The target is the Phage-Barnase-EndoU-ColicinE5/D-RelE like nuclease 3 domain-containing protein from Bacilli.

Target sequence: MELVIKIIGSISEDIKRKLGIKTDINNIIMSDGFIKHLEKRNHQNMYKYLDNVSDIIKNPDYIGVNPREKSASLEYVKLYEDNVLLGIKIDIKKDYFYIAIMHEISNLKLSQRIKNKRLIKFDKK

Starting minibinder: GYTLEELLAMSPAESQDVLFEYEDEFEEFLKEEYGIDYDDFLTSEWDSDEEYESEEDSPPGKIRRKFLEYIDSQ

Computed backbone of the complex, before any changes:
């Protein structure tokens, strides 16, 4: 099976260090399948932020590791009018990260994840 | 179509795109077999604070695996 993909950014070394991520893999891709899924479902009105995905990767407001699994499963949050969360997973076989989910995170949930240190504030140098 | 051998050999990114290819069938499968709304399924997968050894061991991961076995049997 061959995926139609686009490289939309990379995980910076600063973020890797801050989150304790130990991999040489850098590139983040978004597949045509994910784009079509987002358009078709438009879950939580997230399709309107599709053009912002590169900005979220470059300049997130909050970052973290999803505790659900011990592989590199990342959360990037950007505060627009809506709070946008990108879930980013590693694919070791393909030697890249990929966008797994894009959805809204409520202010309450965001505050809880910051308080329990699942998400930390990111200040780009 | 995919064979079971091909489905088992897929990388995580490939497996995700197969699920998107069969998204309508997966939505119906979730509703019929588990009584789960698909949009709730998508949200709850990333809202959990619960930790698992791997994606495959999680309740959502087990459901996705059963669906992939189901589409192979069709």

All structures and outcomes here are computed rather than measured, so read each binding effect as a prediction.

The first design combines Q16F, E51I and E55Y, and is flagged for a possible affinity loss against the start. In binder helix 2, Q16 hydrogen-bonds to the backbone of target I99; phenylalanine cannot, and rests against target K89 and A100. In the binder's loop, I51 only grazes target P67, and Y55 gives up salt bridges to target R68 and K89. The lost polar contacts may be the cost, and the start remains the working design.

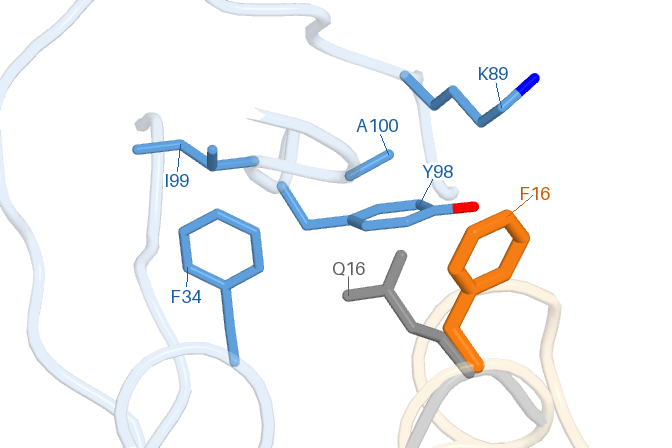
Q16F near target K89, I99 and A100, with the old side chain gray, the new one orange and target residues blue. These views use one predicted model apiece and draw its polar contacts as dashes; the text goes by what most predictions agree on, which may be fewer bonds.

Y2K with F20G likely makes a looser binder than the working design. Binder Y2 hardly reaches the target, whereas F20 in helix 2 lies against target G33, F34 and H37. Glycine removes that ring and tends to destabilize helices, making it the likelier culprit, though the variant cannot be placed reliably.

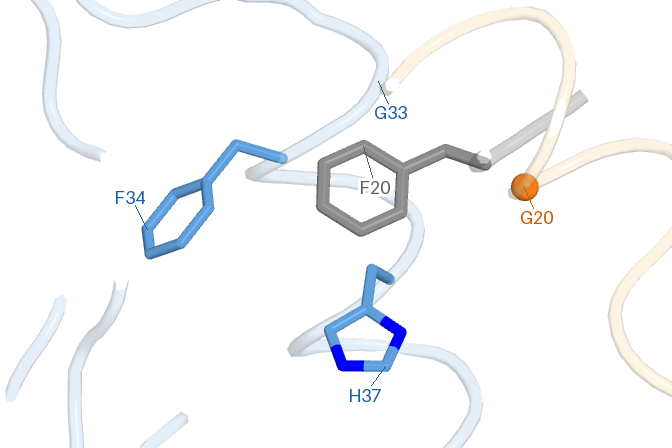
F20G beside target G33, F34 and H37.

Q16A with E23R is expected to lower affinity sharply. No dependable complex emerges, so we reason from the old contacts. Alanine cannot keep the bond to target I99, and arginine puts a positive charge where binder E23 hydrogen-bonds to target H37, close to the target's positive R41.

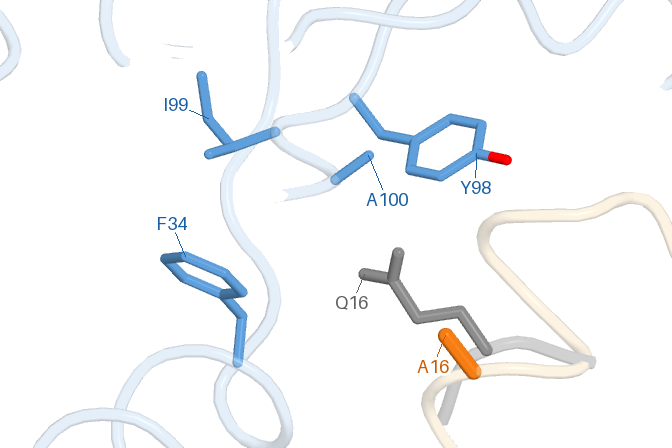
Q16A, laid onto the earlier pose, with target Y98 and I99.

The design with V18D, W46D and D47Q shows a large predicted affinity loss, and its placement is uncertain. In the working design, V18 touches target M1, W46 in helix 3 nestles among target N66, E75, G87, K89 and I101, and D47 pairs with target R113. Charging two hydrophobic positions while neutralizing a salt-bridge partner may disrupt too much at once.

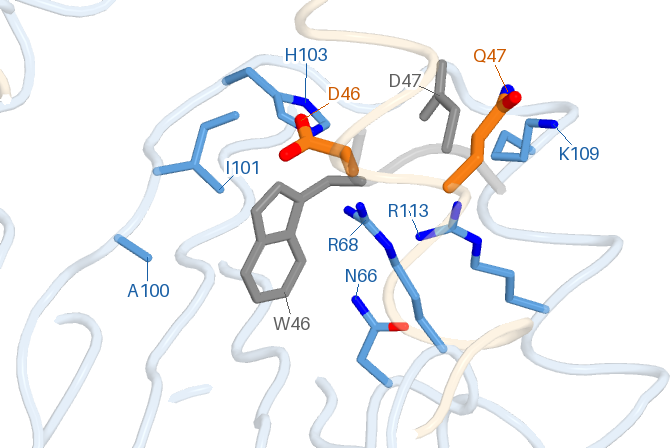
W46D and D47Q, laid onto the earlier pose, with target N66, I101 and R113.

W46P with E51Q is predicted to leave binding about unchanged. The tryptophan's packing disappears, but the binder's P46, S48 and D49 make polar contacts with target R68, and Q51 hydrogen-bonds to the backbone of target P67. This rearrangement may compensate, so even a residue with many contacts can be replaceable. Neither substitution is kept.

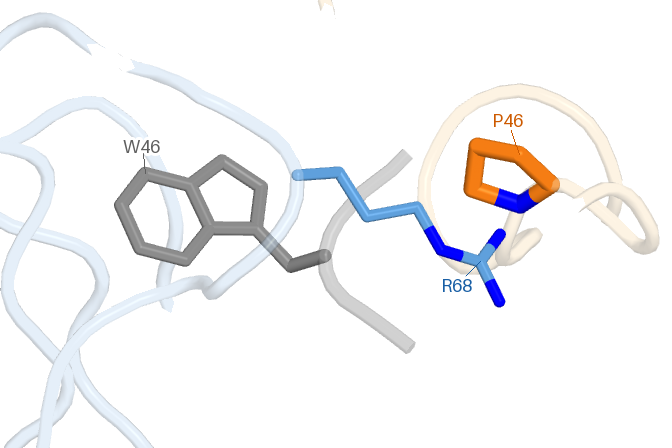
W46P near target R68, with the old binder laid onto the new pose.

D57E registers as possibly neutral for affinity. Neither acid holds a lasting target contact from this loop position, and although polar contacts shift elsewhere, they appear to balance. The start is still the working design.

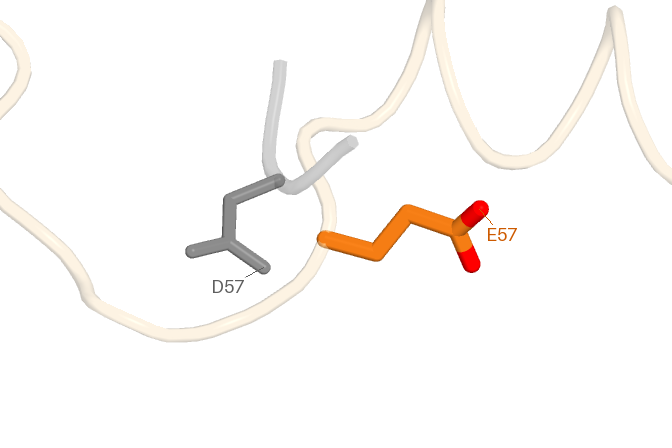
D57E, with no target residue close enough to draw.

E55R likely makes the binder tighter. The loop's E55 bridges to target R68 and K89 but sits near the negative target E69. Arginine reverses the compromise, pairing with E69 while lying near the positive K89. New hydrogen bonds from binder D17 to the target G33 backbone and from binder W46 to target E75 may also help. This becomes the working design.

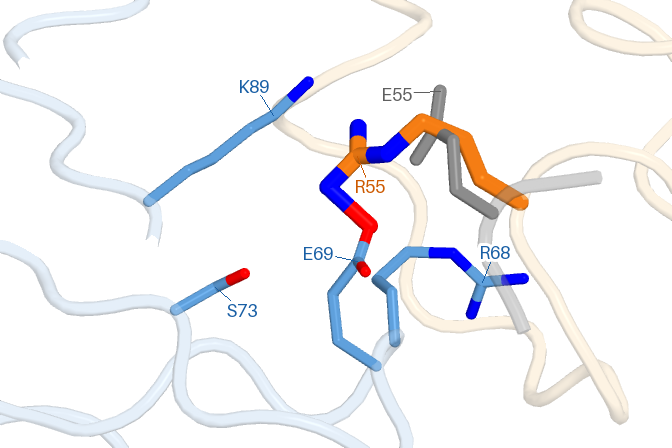
E55R among target R68, E69 and K89.

A13F is expected to reduce affinity greatly. In helix 2, A13 fits against target D91, Y96 and Y98. Phenylalanine additionally reaches target L3, I5, I29 and S31, but binder E14 loses its contact with L3, and binder D17 its bond to target G33. The ring probably wedges the helix out of a close fit: more contacts need not mean a better interface.

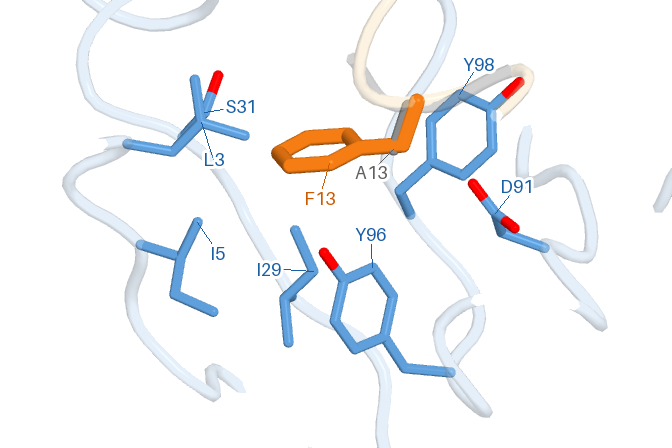
A13F among target L3, I5, I29, S31, D91, Y96 and Y98.

Pairing P12V with F20H gives a steep predicted loss, with no trustworthy bound arrangement. Binder P12 normally rests on target D91 and Y98 at the start of helix 2. Histidine keeps a ring at position 20 but is more polar, which may suit the surface around target F34 poorly. Either substitution could be responsible.

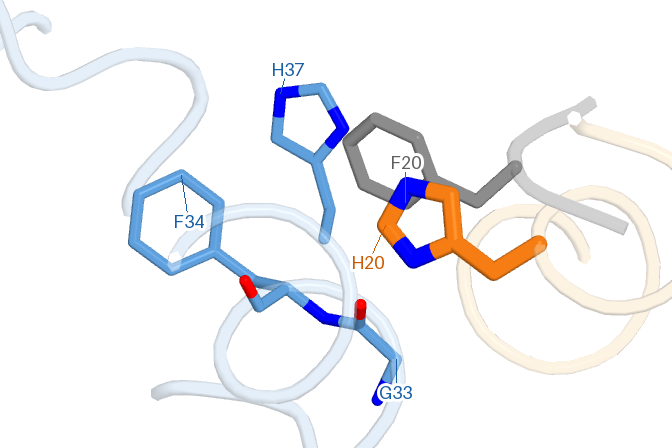
F20H beside target G33, F34 and H37.

F20S, L42F and D49T together weaken modeled binding severely. Serine only skims the target helix that F20 covered, and T49 loses the salt bridge to target R118. Binder F42 gains packing against target H37, apparently too little to compensate. The designs replacing F20 all fare worse, although none changes it alone.

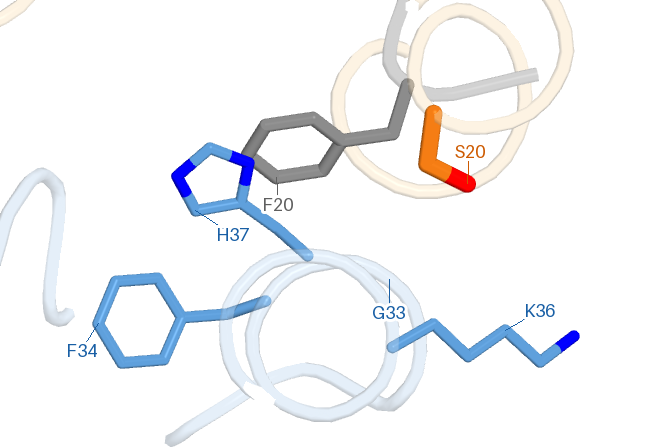
F20S near target G33, F34, K36 and H37.

P12F with S48W is flagged for a possible drop in affinity. Binder F12 still meets target Y98 but trades packing on target D91 for a backbone hydrogen bond. In the loop, W48 merely brushes target R68, and neighboring D49 loses its bridge to target R118. The added bulk seems to buy little.

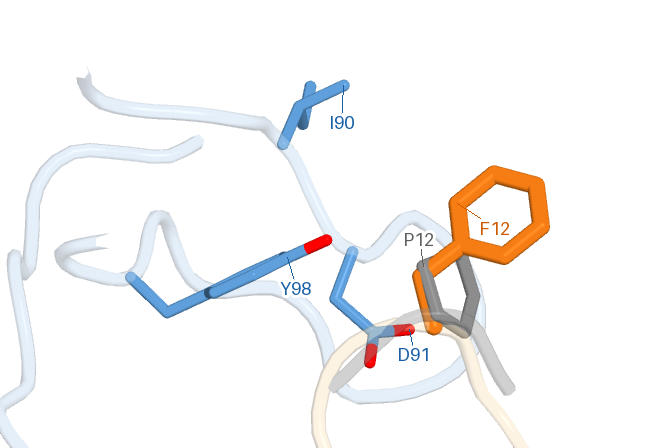
P12F beside target I90, D91 and Y98.

D17E with L68F likely yields a tighter binder. In helix 2, the longer E17 keeps the packing on target L3 and the hydrogen bond to target S31, while position 68 in helix 4 stays off the interface. Elsewhere, binder Y2, Y38 and S58 gain contacts with target M1, H37 and R68, respectively, suggesting better overall seating. Both substitutions join the working design.

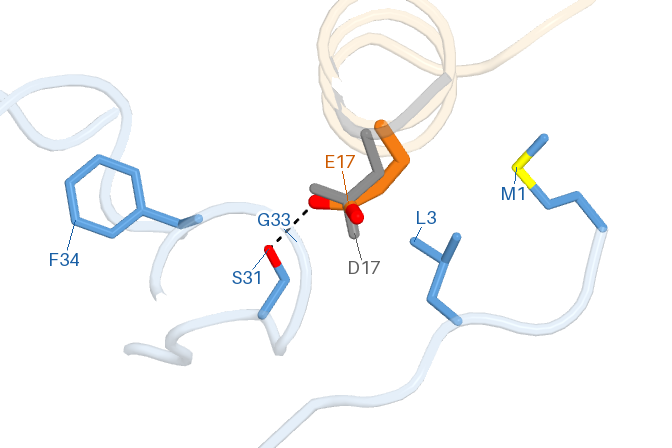
D17E near target L3, S31 and G33.

E14I with E23P is expected to cut affinity sharply, and the complex cannot be modeled with confidence. Isoleucine cannot replace the salt bridge from binder E14 to target K94. Proline removes the side chain that bonds to target H37 and may also distort binder helix 2.

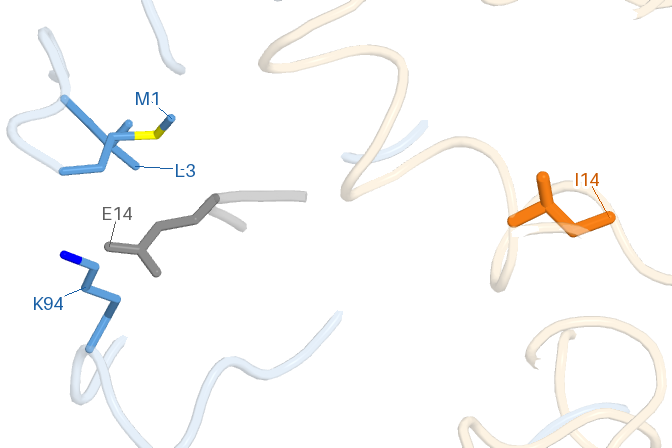
E14I, laid onto the earlier pose, with target M1, L3 and K94.

The design with L42E and R55E brings a predicted affinity gain. In helix 3, L42 scarcely engages the target, whereas E42 hydrogen-bonds to target H37 and lies against target I101. Binder position 55 returns to glutamate and pairs with target K89 again. Since arginine was preferred there when tested alone, E42 is the more plausible source of the gain. Both are carried forward.

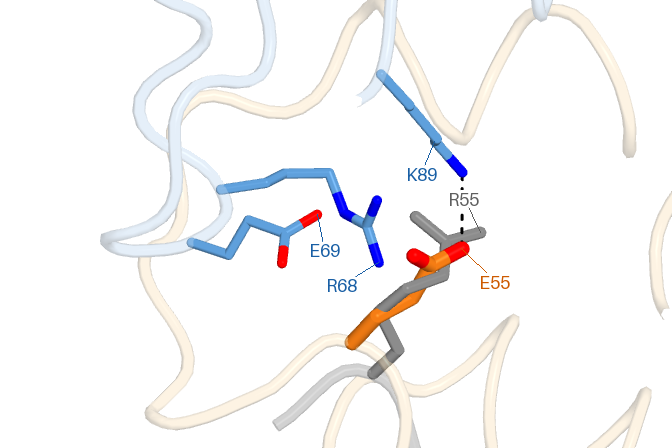
R55E among target R68, E69 and K89.

P12L with E42F leaves predicted binding much the same. Binder L12 keeps contact with target Y98, and F42 packs against target H37 where glutamate made a hydrogen bond. Aromatic packing may stand in for the polar contact. The working design retains P12 and E42.

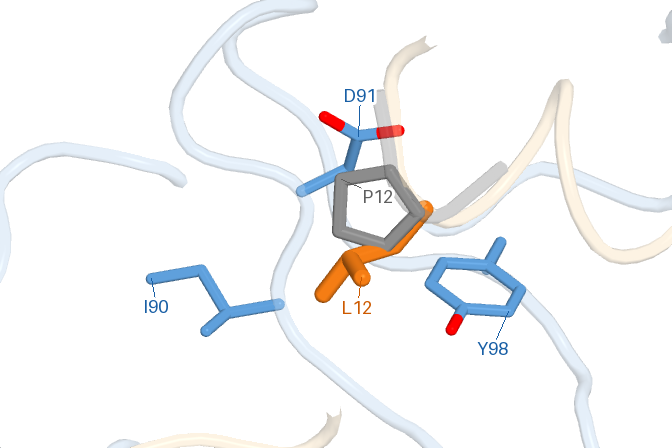
P12L beside target I90, D91 and Y98.

M10L with E42L signals a possible affinity loss. Binder position 10 makes only glancing contact either way, but L42 gives up the hydrogen bond to target H37, and salt bridges to target R41 and R118 disappear elsewhere. This supports the idea that position 42 is useful when it engages H37.

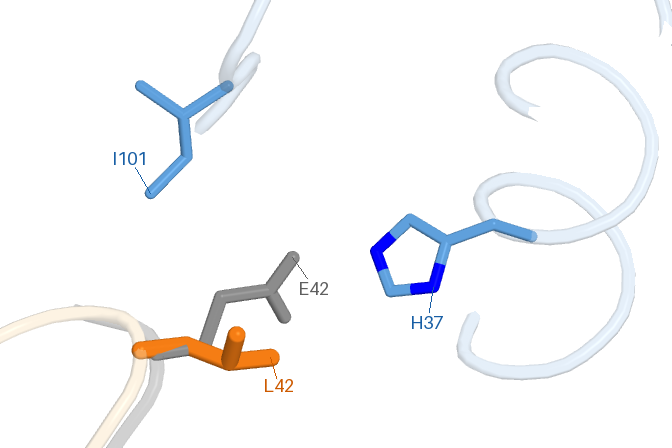
E42L beside target H37 and I101.

P60Y, D72A and S73A likely tighten the binder's hold. All lie in helix 4, and none of the new residues contacts the target consistently, so direct contacts do not explain the result. Alanine may stabilize the helix, and elsewhere binder D39 gains a hydrogen bond to target H43. All three enter the working design.

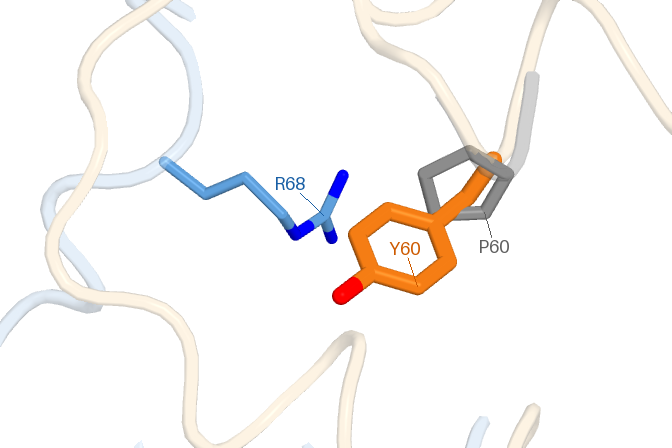
P60Y with target R68.

S11H with E45D is expected to lower affinity substantially. Just before helix 2, binder S11 hydrogen-bonds to target D91; histidine loses that bond and lies against target K93 and K94. The shorter D45 keeps the salt bridge to target R68 but no longer packs against it. Side-chain size may matter at either site.

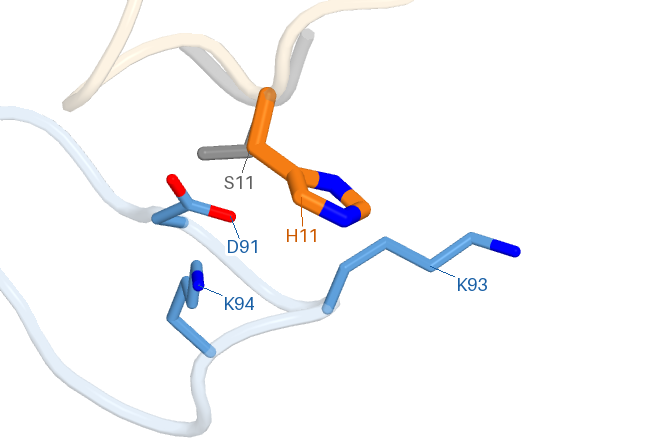
S11H near target D91, K93 and K94.

Combining E23W, E27W and Y38D produces a large predicted loss. The binder's E23 and E27 both form salt bridges with target R41, while Y38 rests against target H37 and R41. Afterward, only W23 holds a contact, with H37. Dismantling the acidic and aromatic surroundings of R41 is a likely cause, and the working design stands.

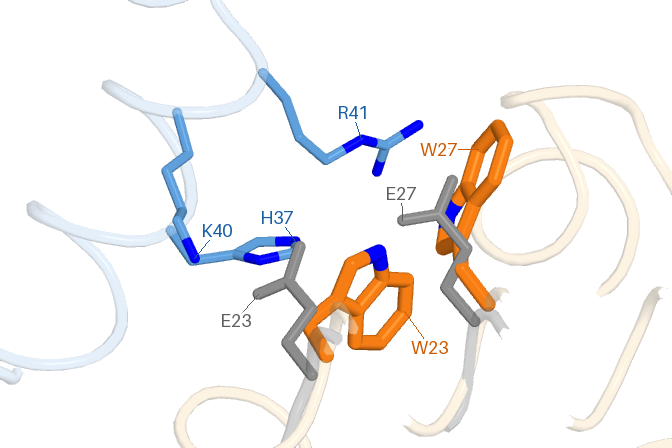
E23W and E27W facing target H37, K40 and R41.

The best design overall carries D17E, L42E, P60Y, L68F, D72A and S73A, with position 55 back at its starting glutamate. It is predicted to bind far better than the start, and its interface is modeled with confidence.

Final sequence: GYTLEELLAMSPAESQEVLFEYEDEFEEFLKEEYGIDYDDFETSEWDSDEEYESEEDSPYGKIRRKFFEYIAAQ

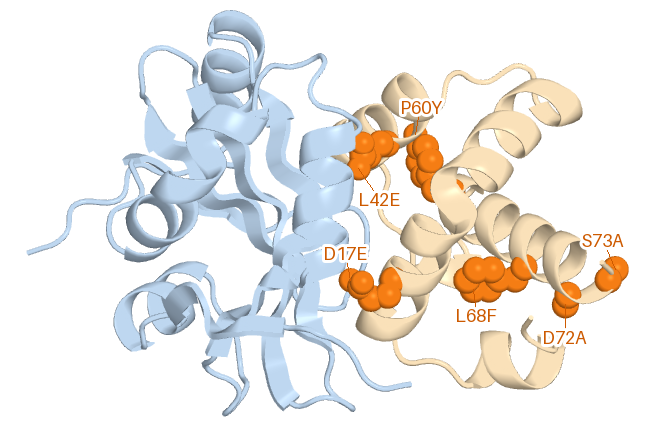
The final complex, with the target pale blue, the binder pale orange and side chains that differ from the start as orange spheres.

The predictions favor a binder whose helix 2 fits closely against the target. That means a small hydrogen-bonding S11 beside target D91, a small A13 against target Y96 and Y98, a polar Q16 for the target I99 backbone, E17 for target S31, and a hydrophobic ring at position 20 against target G33, F34 and H37. Most of these preferences are inferred from grouped substitutions.

Around this core, the models favor acids facing the target's basic residues: binder E14 for K94, E23 and E27 for R41, E45 for R68, and D49 for R118. Binder Y38 adds aromatic packing, and position 42 does best with a side chain that engages target H37. Binder position 55 can take either charge, W46 can be replaced in at least one context, and helix 4 accepts changes away from the interface. The predictions argue against bulk at position 13, small or polar replacements for F20, glycine or proline in the middle of helix 2, and removing the acids around target R41.